The surface this binder covers is a stretch of loops and adjoining strands on a copper-binding protein from Rhodobacterales. It mixes charged side chains, aromatic rings and exposed backbone. The binder is a nanobody, and both chains are numbered sequentially, without an antibody numbering scheme. Every structure and outcome here is a computed prediction, and none comes from an assay.

Target sequence: MTISTRRQFLQLATGLLAAPALIRSAHAAGHVRLPVTIQNFAFAPADVELGAGDFVVFTNADGAPHTATANDGFFDSGRLNQGDSFEVRMTDAGEFTYFCQFHPNMTGVIRVT

Starting nanobody: QVQLQESGGGLVQPGGSLRLSCSASGSISSLDTMGWYRQALGKQRELVANIESDGDPRYIDSVKGRFTISRDNAKNMVYLQMNSLKPEDTAVYFCNAQEYEGSTYINPKRYWGQGTQVTVSS

Backbone model:
């Protein structure tokens, strides 16, 4: 019943041939997956630009829990423990400010064109 | 498709209390985080509180100790108990819900209610 976790899951390696990461990359690489690392109580990088349809992937590298929570409600990762990730596809153009609810001084912005 | 409907807003004196309710209906198989946002006249919408599907609540600092968020997953309801209300709490309050698709990652789909007015007059 851990279904509501936003952290992962279920990889079906139908292509098995995980070896052809190239094939899977070509289909997925239609859009960028931009990493944002949560480390030292900060989002790194804190300000990012990307195109509509691209992804942001948040990963918590701190021992403390964090969230990535958009101020306007566009996304909320929920609690990310150390090593947890949250991926969001940014489909709408605009400027999305966000913060950590546990540490409100931790802020960032995603600019989508 | 999920529809959200807020209720419970109104006019109250400072120090008073209100309880907001939000019901979710429609195709609601995998709602995760639900919450409340507010928008005062001339200001940007801001988070007030949200609650994960396991009942873990989160609040902004200005409402901690005064507001309590809760949810009833069986009824698809989320509530905001607002105590010790201040004029600064005057705003339209919006319910929000987030939905994730099964076992694959996707954009969280999000849904908003129409809003309910809370007015705290001094």

At the outset, the nanobody's framework rests against target D72 and G73, CDR2 reaches D76, R79 and Q101, and CDR3 runs along the strand from F86 to R89. Each candidate is made from the current lead, initially this design, and compared with it.

If D56P and R110P are made, binding is likely to be poorer. In CDR2, D56 forms a salt bridge with target R79, while R110 in CDR3 hydrogen-bonds to the backbone of target G73 and F74. Proline can do neither and also constrains a loop. The candidate has no reliable pose and is set aside.

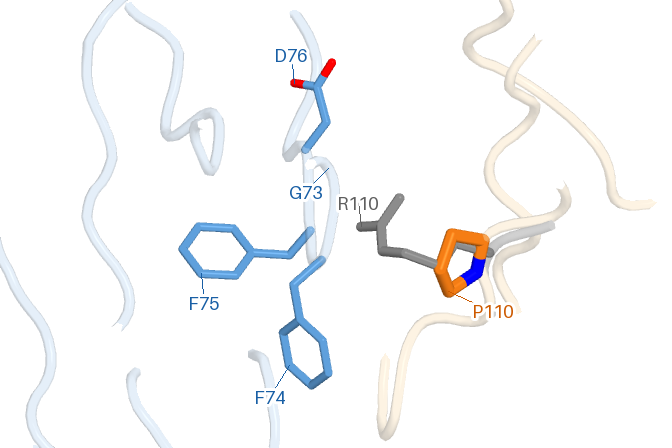
R110P near target G73, F74, F75 and D76, with the old side chain gray, the new one orange and the target's residues blue. In every panel, a dashed line is a polar contact in that particular model; the discussion ignores those that don't recur across predictions.

With E52D and Y100D in place, the binder is predicted to underperform the current lead. E52 in CDR2 hydrogen-bonds to the backbone of target R79, and Y100 in CDR3 lies against target R6 and F86. Aspartate shortens the first side chain and replaces the second's ring with a charge. Either could matter, but the placement is too uncertain to say.

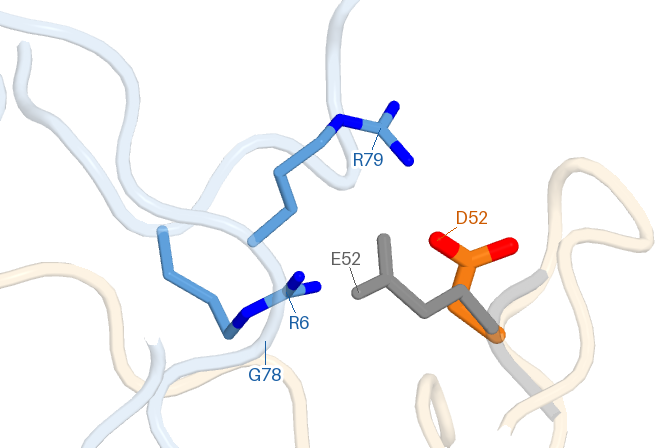
E52D laid onto the earlier design's pose, near target R6, G78 and R79.

Basically, R58F with Y105R pushes predicted binding upward. In CDR2, position 58 gives up its salt bridge with target D76 and its hydrogen bond to Q101, and the new ring sits against F99 and Q101. In CDR3, Y105 only leans on target E87, whereas R105 hydrogen-bonds to the backbone of S77 and R79, touches L80 and F86, and pairs its own backbone with E87. The pose shifts, and binder E52 gains a salt bridge with target R79. The mutations share the credit, and both enter the current lead.

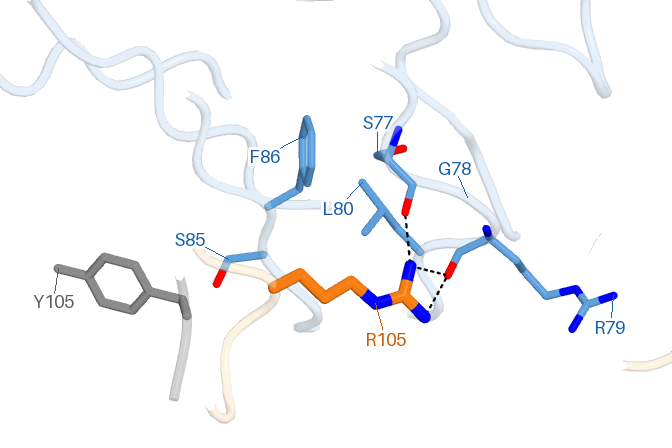
Y105R, with the old binder laid onto the new pose, near target S77, R79, L80 and F86.

With T33D and R105N introduced, the computed affinity falls sharply. T33 in CDR1 only grazes target D76 and G78, so aspartate may bring like charges together. Asparagine is probably too short for the bonds R105 makes to the target backbone. No dependable pose emerges, and neither mutation is kept.

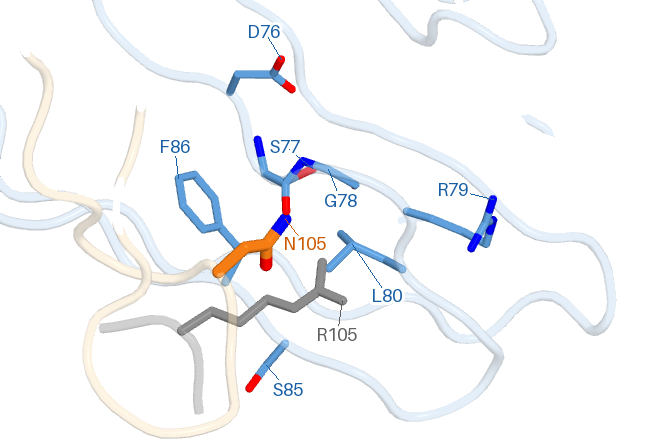
R105N laid onto the earlier design's pose, near target S77, R79, L80 and F86.

When introduced into this binder, N50V and Y100W are expected to impair binding severely. Valine cannot reproduce the hydrogen bonds from N50 in CDR2 to target D76 and Q101. Tryptophan adds bulk where Y100 now meets target F86 and the backbone of S77. Both explanations remain inferences, because this candidate has no settled position on the target.

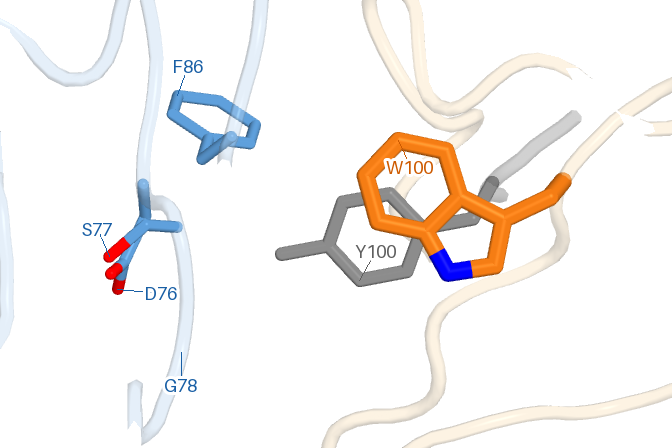
Y100W near target D76, S77, G78 and F86.

On this prediction, Y100L alone would make binding stronger. Leucine loses tyrosine's hydrogen bond to target S77 and its contact with F86, and makes no lasting contact in return. Binder R105 gains a backbone pairing with target S85, though other contacts lapse. The contacts do not fully explain the gain; perhaps a smaller, uncharged side chain lets CDR3 settle against the strand. L100 joins the current lead.

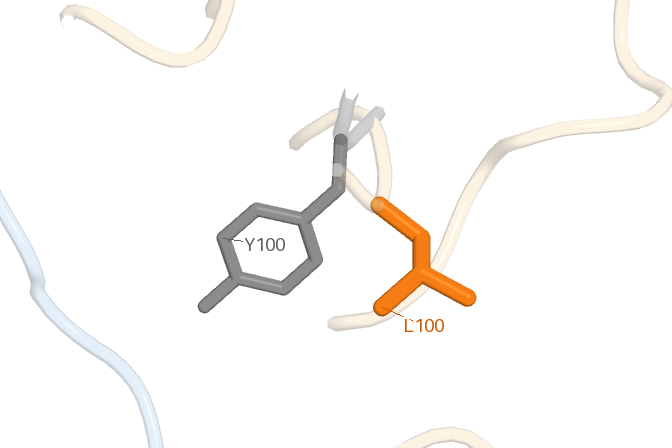
Y100L, with the old binder laid onto the new pose and no target residue close enough to draw.

If D56G and Q98H are made, binding is likely to be much poorer. Glycine removes the salt bridge from D56 to target R79. In CDR3, Q98 hydrogen-bonds to the backbone of target D76, a geometry that histidine's rigid ring may not match. The pose becomes uncertain, and the pair is dropped.

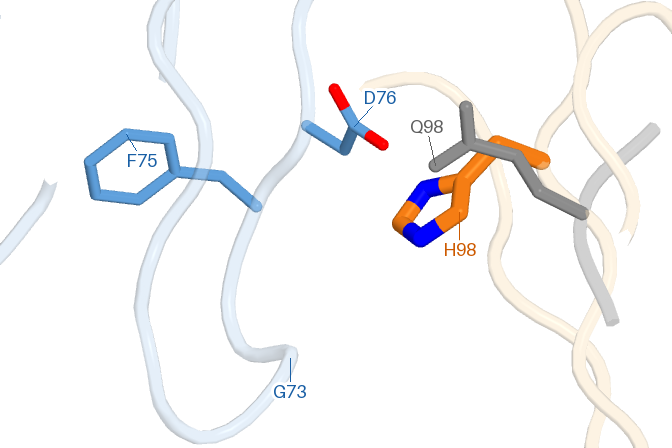
Q98H near target G73, F75 and D76.

With R105K and R110F in place, the binder is predicted to fall far short of the current lead. K105 keeps the backbone bonds to target S77 and E87 but loses those to R79 and S85. F110 still touches target F75 but cannot hydrogen-bond to G73. Lysine conserves charge without arginine's broad array of donors, which may matter here, although F110 could also be responsible.

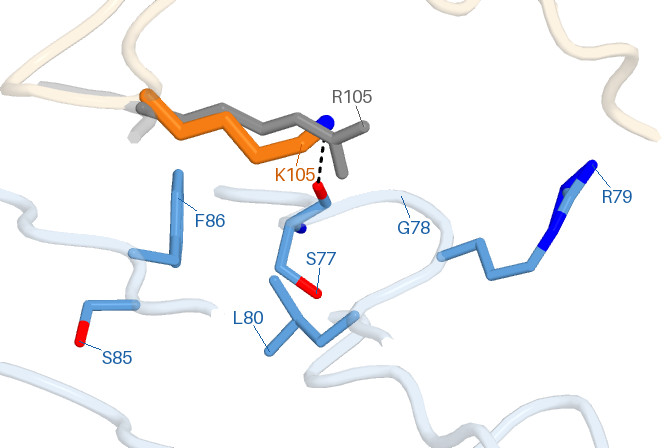
R105K near target S77, R79, L80, S85 and F86.

Basically, E52N with F58N pushes predicted binding steeply downward. The first removes the charge that pairs with target R79, and the second removes the ring lying on target F99 and Q101. CDR2 plausibly loses its hold in both places, and no trustworthy pose remains.

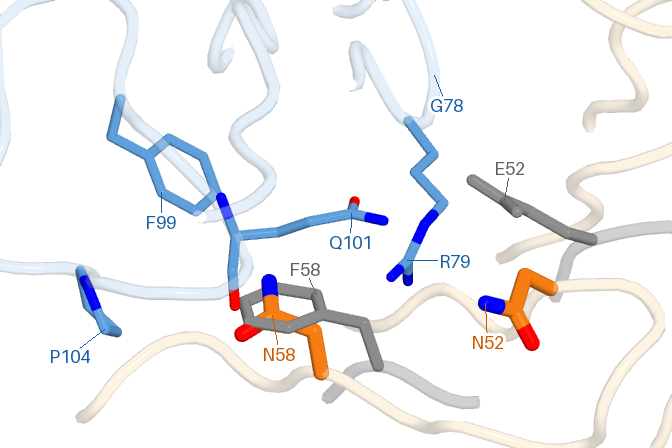
F58N and E52N near target R79, F99, Q101 and P104.

With T104Q and I106R introduced, the modelled affinity drops a long way. Both sit in CDR3, where T104 brushes target S85 and I106 rests on E87. Arginine might seem a natural partner for that glutamate, but losing branched side chains, which favor an extended backbone, may unsettle the loop. Without a credible pose, the cause stays open.

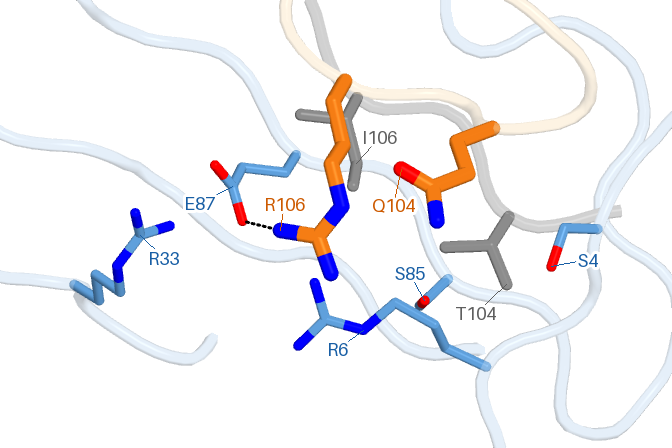
I106R and T104Q near target R6, R33, S85 and E87.

When introduced into this binder, E101S and R110M are predicted to improve binding. Binder position 101, in CDR3, has no persistent target contact before or after. M110 gives up the hydrogen bond to target G73 but stays against F75, whose ring should suit a flexible, nonpolar chain. No new contact accounts for the gain, and both mutations are carried forward.

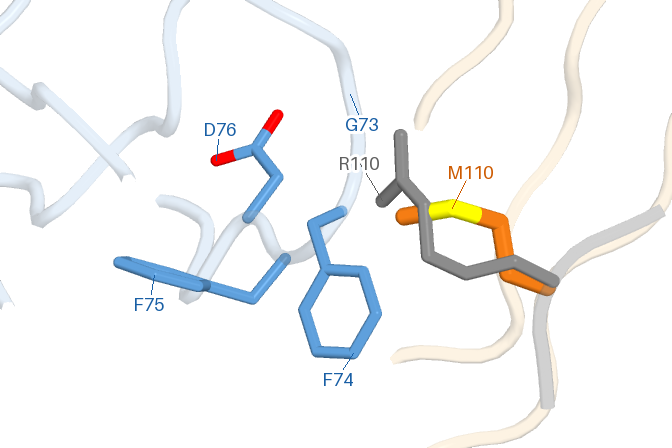
R110M near target G73, F74, F75 and D76.

On this prediction, N50S with M110I would make binding much weaker. N50 now only skims target D76 and Q101, and serine has even less reach. Isoleucine is nonpolar like methionine, but its shorter, branched shape may fit target F75 poorly. The candidate cannot be placed with confidence, so M110 and N50 stay.

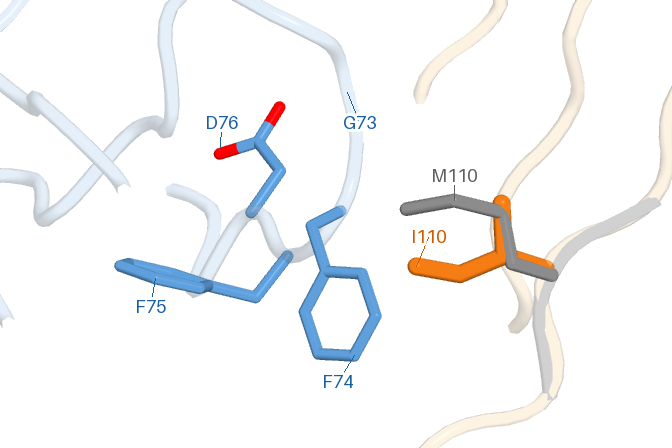
M110I laid onto the earlier design's pose, near target G73, F74, F75 and D76.

If F58D and S103N are made, binding is likely to be far poorer. Aspartate puts a charge where F58 meets target F99 and Q101. S103 in CDR3 pairs with target S85 through its backbone, which asparagine could disturb indirectly by changing the loop's shape. No reliable pose is found.

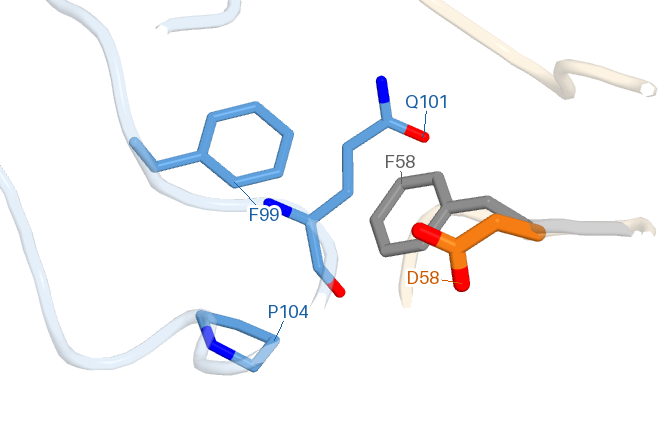
F58D laid onto the earlier design's pose, near target F99, Q101 and P104.

With F58L and S103N in place, the binder is again predicted to trail the current lead badly. Leucine keeps position 58 nonpolar beside target F99, yet the pose is still unresolved. The flat ring may be needed, or S103N, shared with the previous candidate, may explain both results by disturbing the pairing with target S85.

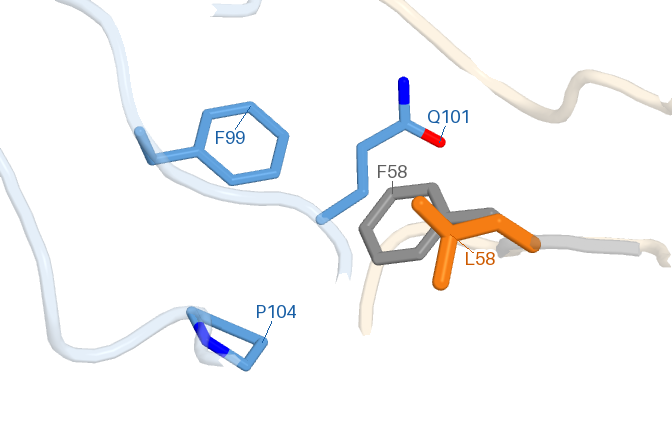
F58L laid onto the earlier design's pose, near target F99, Q101 and P104.

Basically, D54M with P108S pushes predicted binding far downward. Position 54 in CDR2 has no stable target contact in either form. In CDR3, serine loses proline's contact with target F86, while neighboring N107 exchanges its hydrogen bond to the R89 backbone for packing against F86 and V88. This suggests that proline holds the loop in register, though D54M may contribute. Neither is retained.

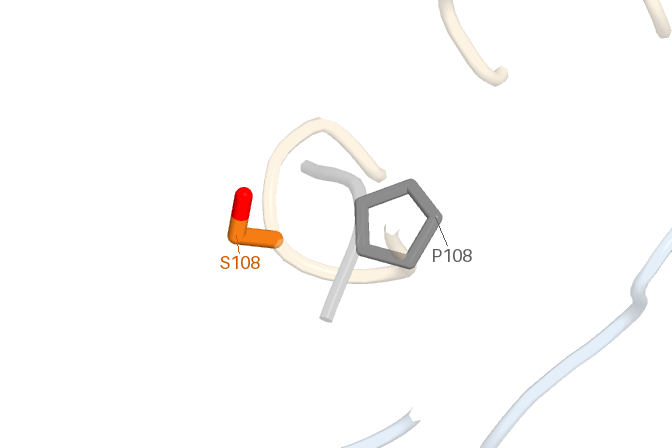
P108S, with the old binder laid onto the new pose and no target residue close enough to draw.

With Q98K and T104I introduced, the computed affinity rises. K98 still lies against target D76 but trades a backbone hydrogen bond for a salt bridge to its side chain. I104, like threonine, is branched and scarcely reaches target S85. Binder E52 loses its hydrogen bond to the backbone of target R79 but keeps the salt bridge. The new charge pair is a plausible cause, although it is not tested alone, and both mutations are kept.

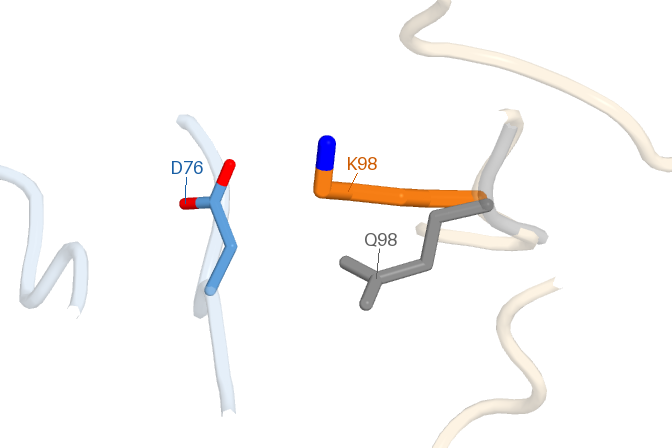
Q98K beside target D76.

That candidate is the best overall, carrying R58F, Q98K, Y100L, E101S, T104I, Y105R and R110M. Its interface is modelled with confidence, and it is predicted to bind far better than the starting nanobody.

Final sequence: QVQLQESGGGLVQPGGSLRLSCSASGSISSLDTMGWYRQALGKQRELVANIESDGDPFYIDSVKGRFTISRDNAKNMVYLQMNSLKPEDTAVYFCNAKELSGSIRINPKMYWGQGTQVTVSS

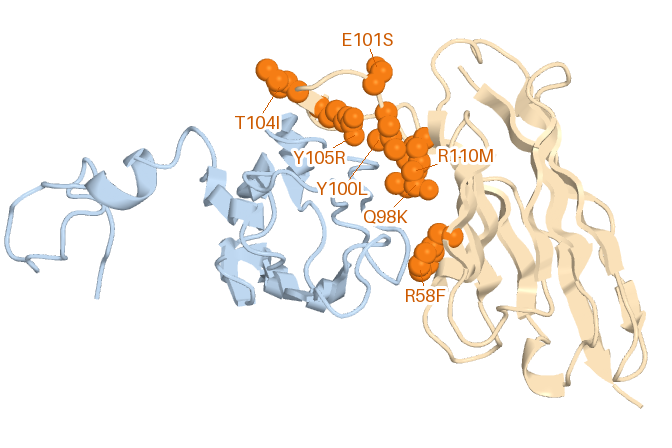
The final complex, with the target pale blue, the binder pale orange and the side chains that differ from the start as orange spheres.

For this target, the predictions favor a CDR3 that pairs its backbone with target S85 and E87, through binder S103, R105 and N107. They favor arginine at binder position 105 to reach the backbone of target S77 and R79, and complementary charges nearby: binder K98 for target D76 and binder E52 for target R79. The target's rings are best met by nonpolar partners, with binder F58 on F99, P108 on F86 and M110 on F75. Binder N50 supplies a hydrogen bond to target Q101, and framework Y37, R45, L47 and W112 hold the target loop from N71 to G73.

The predictions argue against shortening R105, removing the acids at binder positions 52 and 56, replacing F58, S103 or P108, and putting a rigid or branched side chain at 110. Most of these warnings come from paired mutations and are therefore tentative. The one isolated preference is at binder position 100, where leucine is favored over tyrosine even though it makes less direct contact with the target.